Side-chain substitutions in a nanobody against a glyoxalase-family protein

The target is a glyoxalase/fosfomycin resistance/dioxygenase domain-containing protein from Cytophagia, or possibly one domain of it. The site lies mostly on strands, where isoleucine, methionine and valine form a nonpolar patch bordered by polar and acidic residues.

Target sequence: MNNLVSIVEIPVTNNNRAVKFYESILDIEIQSIDMQGTEMGIFPSDGQSASVVLTKGEGYEPASSGVLVHLNGGEDLEPILKKVEQFGGEILLSKTLIDEENGYFALFLDSEGNRMGLHSKK

Starting binder, a 120-residue nanobody: QLQLVESGGGLVQPGGSLRLSCEASGFTFSETDMGWYRQAPGKQRELVAYINGYGLAAFADSVKGRFTISRDNAKNTVYLQMNSLRPEDTAIYYCAKFRTRGKKITADYWGKGTPVTVSS

Predicted starting complex, target first:
């Protein structure tokens, strides 16, 4: 079986703040649905890869440790990373080479305090 | 032409289970987000479960852990599995289809509903 990750839920404490953060650094549009006052932000998807969702609710606590998700940084992660602090995040590790085959990564805290990664080939 | 037909409602004791079905026609089901609303007597209609075309699901806090939602795109059908039912779940349950307007996902059509009664 390929595509072992089906859904990634990023825990948030403030949906609007998190939507603004991710829309701004990734230059995407996040769509919202209101479930009796609980907002959920759904990242764009093509149905071929995992869905990414901002989720507020019981059991969804932002964390700076544990499972680490590397978001797709496109061709070059640097432009995304440079926006992180402007929109309320924190850079934890600047653009760093993995190796020639696997490209680059970086680490940041999002606006909610989750530790997140970025990955790009260049 | 557009139709949402709910079934599976009925009378059940507290702690029991029901599975609601909604057969859809008149639109491209596999590309359409679906959900379930309910309306108890004297109350506003509330969204209790949502599922997008790719299977991502969300639930109201009042039903989390007790309800699950699924879809079968080959049958143009969405299901609501309701477990551990409580008297507070008594309502008419409506299947809904959604559309996106700007950045908001909102329901734009509901079926006629199927009544669910949880007797205490």
């Amino acid at each position: 079986m390929n595509n072992l990750v089906s859904i990634v839920e990023i825990p948030v404490t403030n949906n609007n703040r998190a939507v603004k953060f991710y829309e701004s650094i990734l230059d995407i549009e996040i769509q919202s649905i209101d479930m009796q006052g609980t907002e959920m932000g759904i990242f764009p998807s093509d149905g071929q890869s995992a869905s990414v969702v901002l989720t507020k609710g019981e059991g969804y606590e932002p964390a700076s440790s544990g499972v680490l998700v590397h978001l797709n940084g496109g061709e070059d992660l640097e432009p995304i990373l440079k926006k992180v602090e402007q929109f309320g995040g924190e850079i934890l590790l600047s653009k760093t080479l993995i190796d020639e085959e696997n490209g680059y990564f970086a680490l940041f805290l999002d606006s909610e305090g989750n530790r997140m990664g970025l990955h790009s080939k260049k | 032409q557009l139709q949402l037909v709910e079934s599976g409602g009925g009378l059940v004791q507290p702690g029991g289970s029901l599975r609601l079905s909604c057969e859809a026609s008149g639109f491209t089901f596999s590309e359409t987000d679906m959900g379930w609303y309910r309306q108890a007597p004297g109350k506003q209609r509330e969204l209790v479960a949502y599922i997008n075309g790719y299977g991502l699901a969300a639930f109201a806090d009042s039903v989390k852990g007790r309800f699950t939602i699924s879809r079968d795109n080959a049958k143009n059908t969405v299901y609501l599995q309701m477990n551990s039912l409580r008297p507070e779940d008594t309502a008419i349950y409506y299947c809904a289809k959604f559309r996106t307007r700007g950045k908001k996902i909102t329901a734009d059509y509901w079926g006629k509903g199927t009544p669910v009664t949880v007797s205490s």

All structures and binding effects described here are computed predictions, not experimental results. Numbering runs sequentially along each chain and follows no antibody scheme.

At the start, binder residues Y50, L56 and A58 in CDR2 cover the nonpolar patch, while Y54 lies against a neighbouring target loop. In CDR3, binder K103 and I105 form backbone hydrogen bonds with the backbone of target S32, and the framework meets target I33, M35 and Q36. Each trial alters the binder and is compared with the parent sequence, the best design up to that point.

Trial 1 makes the substitution I105V in CDR3, and the variant ranks far lower. The isoleucine rests against target Q31, S32 and I33, whereas the valine variant cannot be placed reliably on the target. Valine is one carbon smaller, so lost packing is a plausible cause, though there are no new contacts to confirm it.

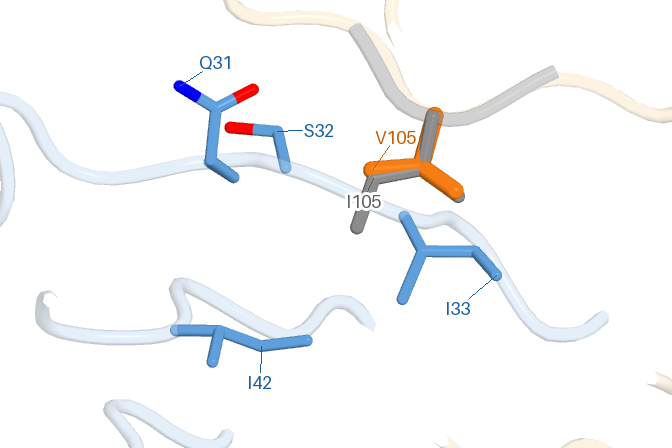
I105V beside target Q31, S32, I33 and I42, with the old side chain gray, the new one orange and target residues blue. The close-ups each come from a single predicted structure, whose polar contacts are dashed; the text counts only contacts that most of the models share.

Trial 2 combines F59W, T100S and K103Y, for a large predicted loss. In the parent sequence, F59 in CDR2 grazes target M35, T100 leans on target Q31, and K103 contacts target E29 and forms a salt bridge with target E23. The variant has no dependable binding geometry. Tyrosine cannot replace the lysine's charge, but any of the three substitutions could contribute.

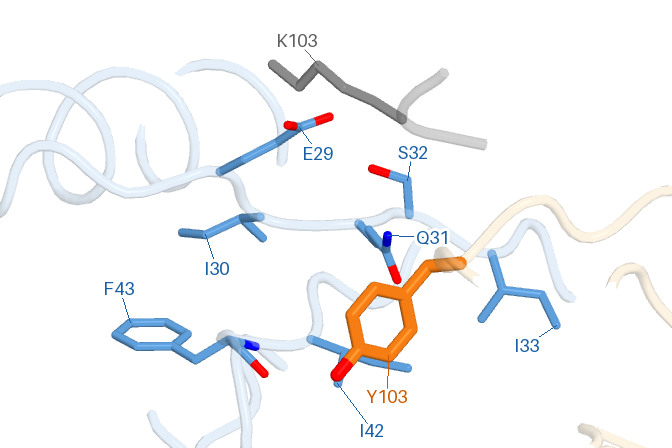
K103Y, with the variant laid onto the earlier design's pose, near target E29 through I33.

Trial 3 introduces G53K in CDR2, and the modelled interaction gets much stronger. Neither residue keeps a steady contact with the target, so the contacts do not explain this. Lysine might restrict a flexible loop or complement the site's acidic character from a distance. G53K is carried forward.

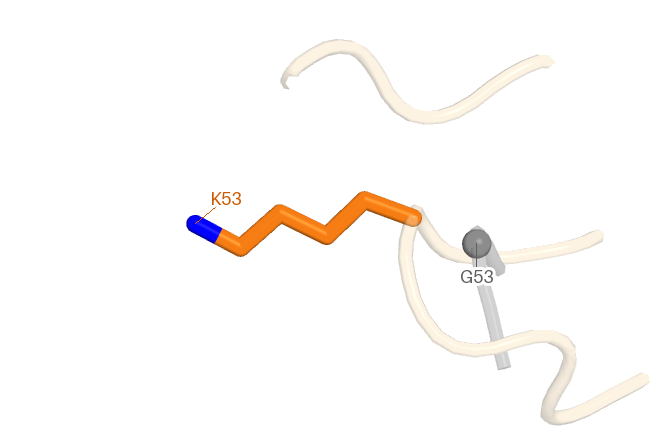
G53K, with no target residue close enough to be drawn.

Trial 4 makes Y50F, R99V and G102D, which together are expected to help. Either ring at binder position 50 sits against target I33 and M35. In CDR3, position 99 has no lasting contact before or after, D102 gives up the glycine's faint touch on target E29 and Q31, and T100 loses a hydrogen bond to target Q31. Nothing here accounts for the gain, and all three substitutions join the parent sequence.

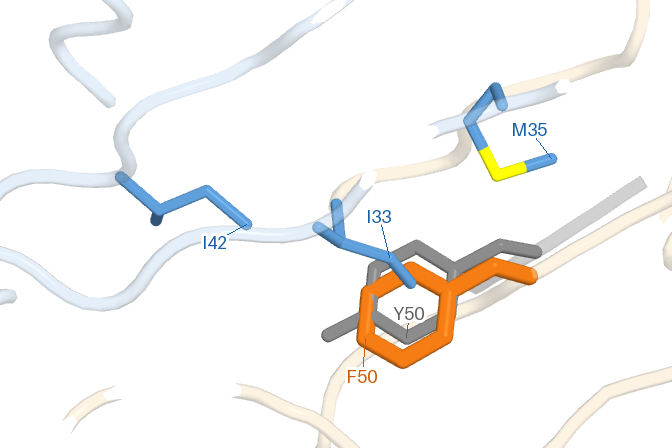
Y50F beside target I33, M35 and I42.

Trial 5, with F50Y, Y54F and L56G, is far inferior by the score. Binder L56 normally nestles among target I7, I42, S51 and V53, and glycine leaves only glancing contacts. The ring at position 54 moves from target S45, D46 and G47 to P44, the ring at 50 trades target M35 for I42, and A58 leaves target M35 and M40. Removing the leucine may unseat CDR2, although this trial does not isolate it.

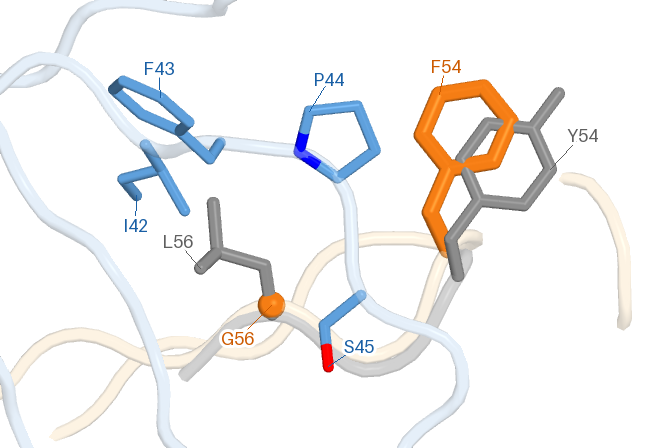
Y54F and L56G, with the old binder laid onto the new pose, near target I42, F43, P44 and S45.

Trial 6 brings together Y54L, F59Y and I105V and ranks much lower. L54 loses the tyrosine's hydrogen bond to the backbone of target S45 and its contact with target D46. V105 keeps its backbone hydrogen bond but packs only against target I33, while position 59 still just brushes target M35. Thinner packing in both loops is a reasonable explanation.

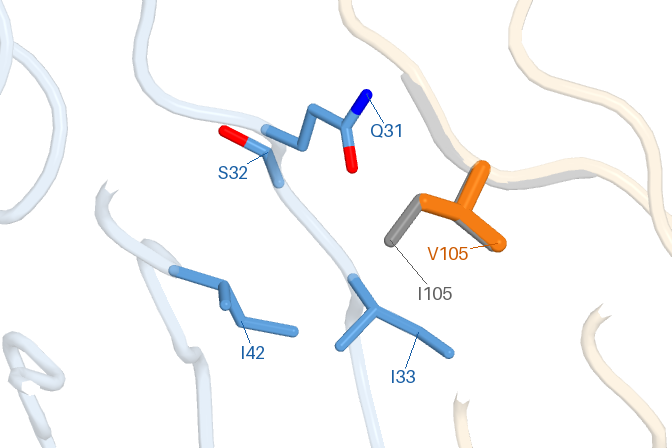
I105V near target Q31, S32, I33 and I42.

In trial 7, N52I, A58Y and F59W are expected to hurt considerably. Y58 exchanges target M35 for I7 and V53, keeps target M40, and hydrogen bonds to target S51. However, binder L56 loses target I42, as does the lightly touching position 52, and W59 stays peripheral. The large ring at 58 may displace its neighbours, a reminder that new contacts can come at a cost elsewhere.

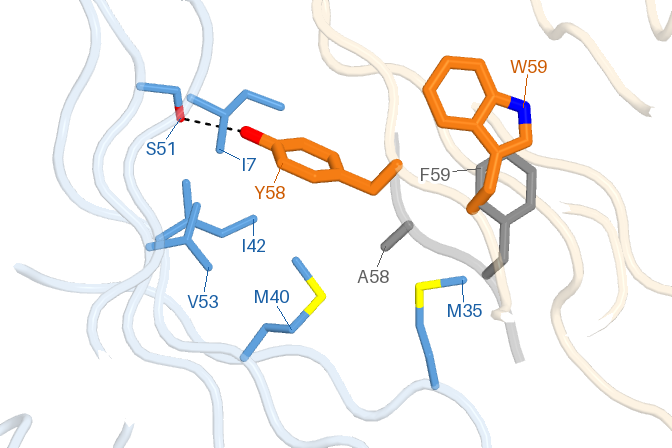
A58Y and F59W with target I7, M35, M40, I42, S51 and V53.

Trial 8 makes Y54S, K103Y and I105T, and the modelled interaction gets much weaker. S54 still hydrogen bonds to target S45 but lacks the ring's packing. Y103 reaches target N16 and V19 in place of the salt bridge to target E23, and T105 adds a hydrogen bond to target S32 while packing only on target I33. The new polar contacts apparently do not repay the lost surface and charge pairing.

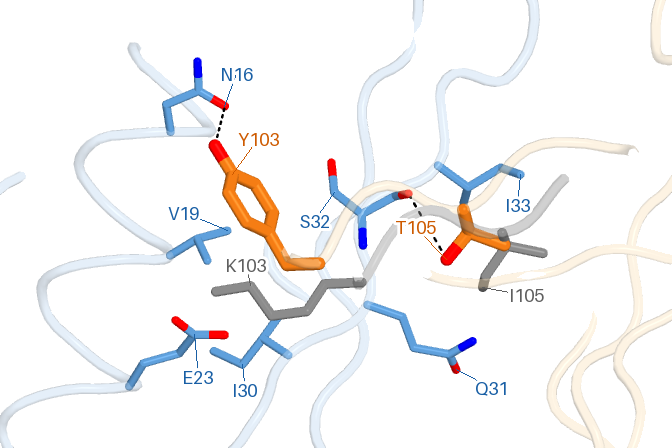
K103Y and I105T near target N16, V19, E23, S32 and I33.

Trial 9 tests L56H alone and gives a large predicted loss. The leucine's neighbours, target I7, I42, S51 and V53, are mostly nonpolar, and with histidine no trustworthy arrangement of the complex emerges. A flat, polar ring probably suits this spot poorly.

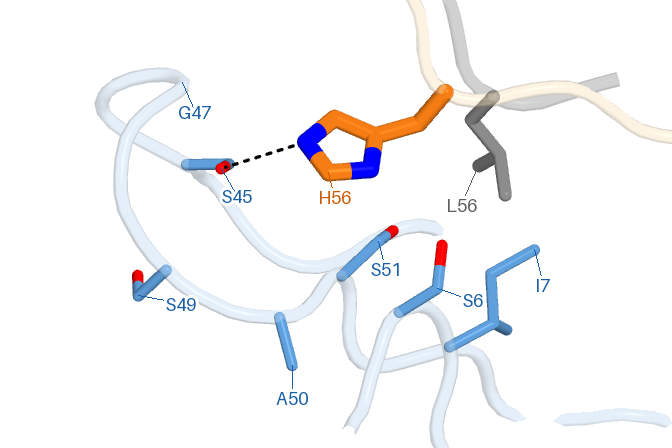
L56H near target I7, S45, G47 and S51.

Trial 10, Y54F, leaves the ranking about level. Phenylalanine loses the hydrogen bond to the backbone of target S45 yet still lies along target S45, D46 and G47. The hydroxyl therefore seems dispensable, and Y54F alone is unlikely to explain trial 5. The parent sequence keeps Y54.

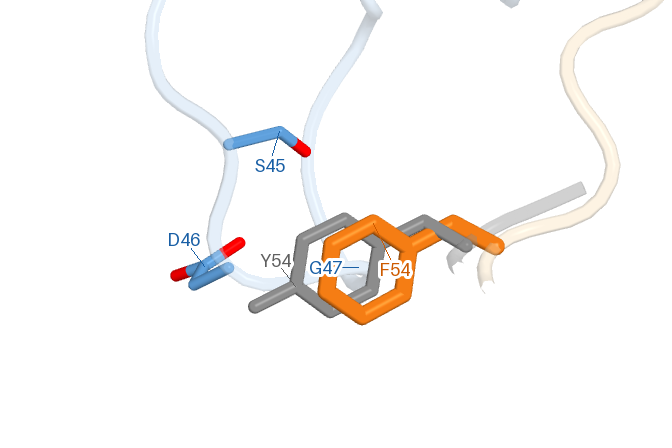
Y54F beside target S45, D46 and G47.

Trial 11 combines Y54K, K103N and I105T, and the result is far inferior by the score. K54 scarcely reaches target S45, and N103 loses its contacts with target E23 and E29. T105 gains a hydrogen bond to target Q31, while binder L56 slips off target I7. Both backbone hydrogen bonds to target S32 survive, which suggests that they are not enough without suitable side chains.

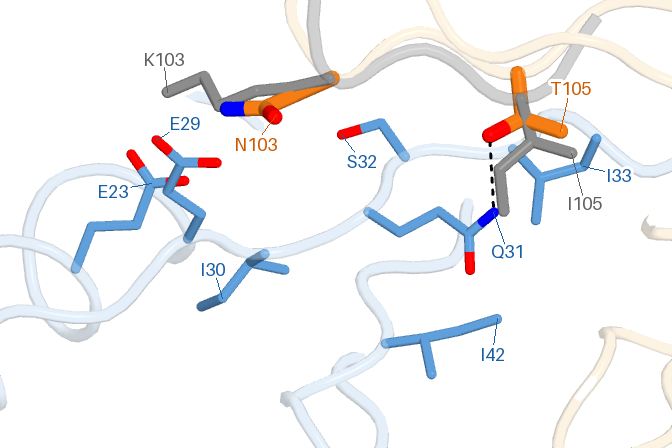
K103N and I105T near target E23, E29, Q31, S32 and I33.

Trial 12 applies I105V alone to the current parent sequence, and it ranks lower. Valine holds the backbone hydrogen bond and the packing against target S32 and I33, but no longer reaches target Q31. The penalty is milder than in trial 1, perhaps because this background better tolerates a shorter side chain.

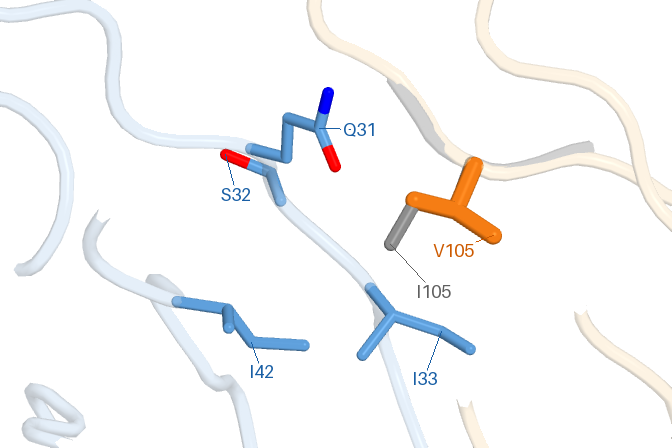
I105V with target Q31, S32, I33 and I42.

Trial 13 makes F98L in CDR3, with essentially no predicted change. The phenylalanine only skims target I33, and leucine makes no steady contact. Small shifts elsewhere may cancel: binder F50 and D61 pick up target I42 and G37, while binder A58 and I105 lose packing on target M35 and S32. F98 stays.

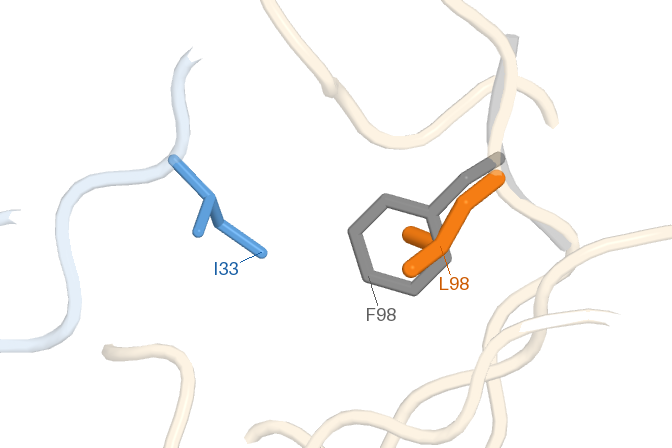
F98L beside target I33.

Trial 14 restores tyrosine with F50Y and ranks about the same. Both rings cover target I33 and M35, with tyrosine also reaching target I42. This suggests that the gain in trial 4 owes more to R99V, G102D or both than to Y50F. The parent sequence retains F50.

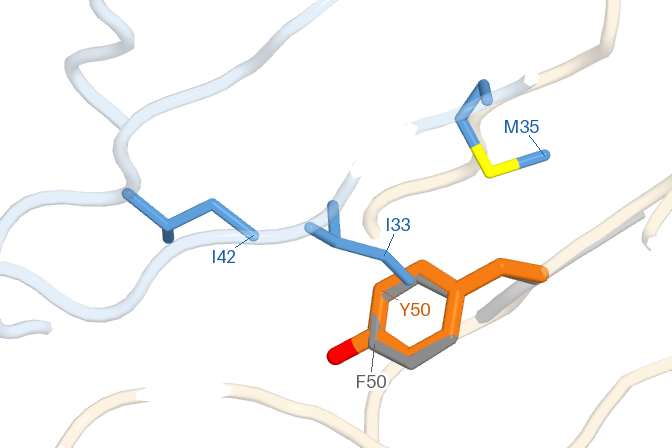
F50Y beside target I33, M35 and I42.

In trial 15, F59R, K103L and I105N make the modelled interaction much weaker. The variant has no reliable placement, so only the old contacts offer guidance. Leucine cannot form the salt bridge to target E23, and asparagine is a polar replacement for a side chain that lies on target I33. Either could matter, as could the new charge at binder position 59.

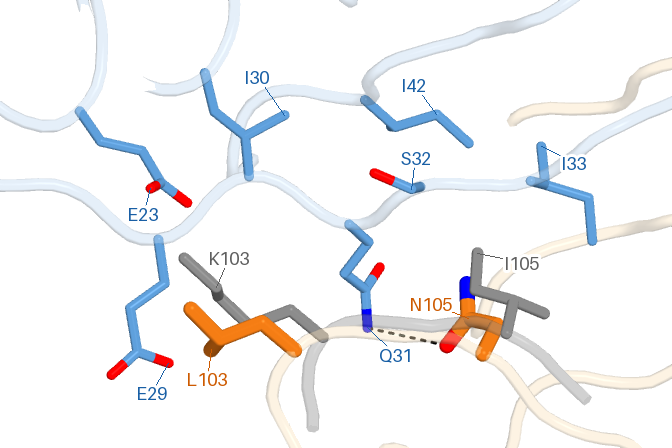
K103L and I105N near target E23, E29, Q31, S32 and I33.

Trial 16, L56N, is expected to hurt greatly. Asparagine keeps target I42 and hydrogen bonds to target S45, but abandons target I7, S51 and V53. Binder Y54 also loses its packing on target S45 and D46. Since asparagine is close to leucine in size, this points to a need for nonpolar bulk, consistent with the histidine and glycine variants.

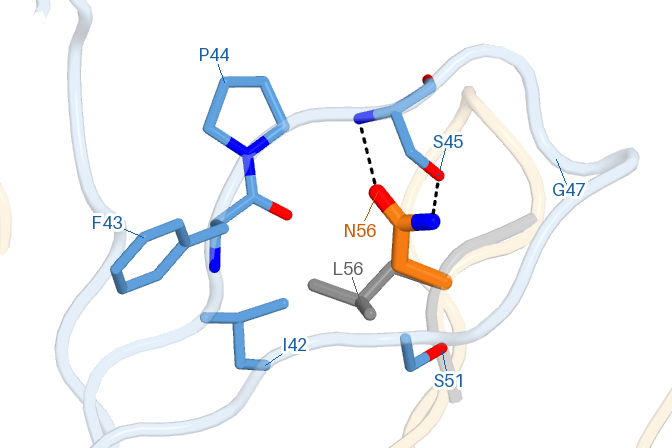
L56N, with the old binder laid onto the new pose, near target I42, S45, G47 and S51.

Trial 17 makes A58L in CDR2, for a predicted gain. Alanine touches target M35 and M40, whereas leucine spans target M40, I42 and V53. Elsewhere, binder F98 settles against target I33 and F50 loses target M35. Leucine probably fills the nonpolar patch more fully, and binder L56 keeps the contact with target I42 that it loses in the variant carrying A58Y. A58L is carried forward.

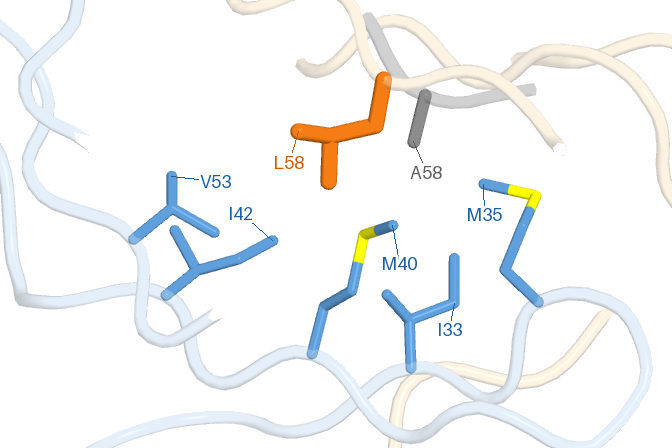
A58L among target I33, M35, M40, I42 and V53.

Trial 18 introduces F59Y and is roughly equal by the score. Either ring only grazes target M35 and M40, so the added hydroxyl appears to have little to act on. The parent sequence keeps F59.

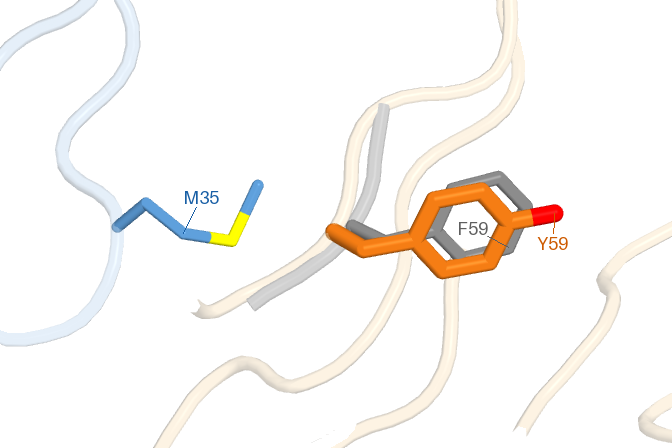
F59Y beside target M35.

The best design overall is the one from trial 17. It carries Y50F, G53K, A58L, R99V and G102D, ranks far higher than the start, and has a confidently predicted interface.

Its sequence: QLQLVESGGGLVQPGGSLRLSCEASGFTFSETDMGWYRQAPGKQRELVAFINKYGLALFADSVKGRFTISRDNAKNTVYLQMNSLRPEDTAIYYCAKFVTRDKKITADYWGKGTPVTVSS

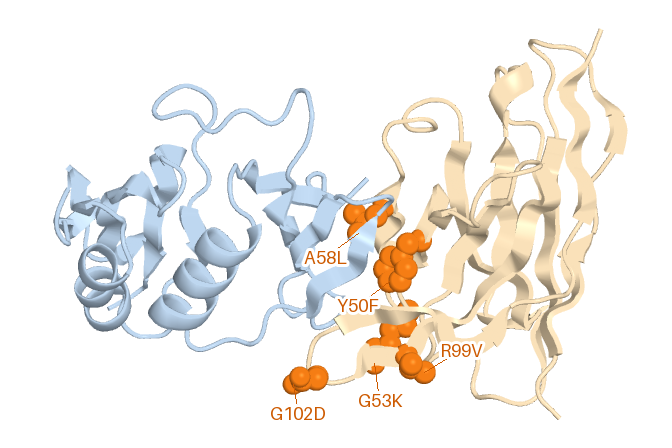
The whole final complex, with the target pale blue, the binder pale orange and the side chains that differ from the start as orange spheres.

Against this target, the predictions favor a nonpolar CDR2 face. Leucines at binder positions 56 and 58 together cover target I7, M40, I42 and V53. Phenylalanine or tyrosine serves at position 50, over target I33, and at position 54, along the target loop from S45 to G47.

In CDR3, they favor backbone pairing with target S32, supported by isoleucine at 105 and by lysine at 103 facing target E23, although that lysine is never changed alone. The best design also pairs binder K104 with target E39 and rests its framework against target M35 and Q36. Lysine is strongly preferred to glycine at binder position 53, and V99 with D102 accompanies a further predicted gain, all without steady target contacts. Binder positions 59 and 98 tolerate the conservative substitutions tested singly.

The predictions argue most clearly against a polar residue at binder position 56 or a shorter one at 105. With less certainty, because the evidence comes from combined substitutions, they also disfavor removing the ring at 54 or the positive charge at 103. Variants that trade nonpolar packing for extra hydrogen bonds repeatedly rank lower.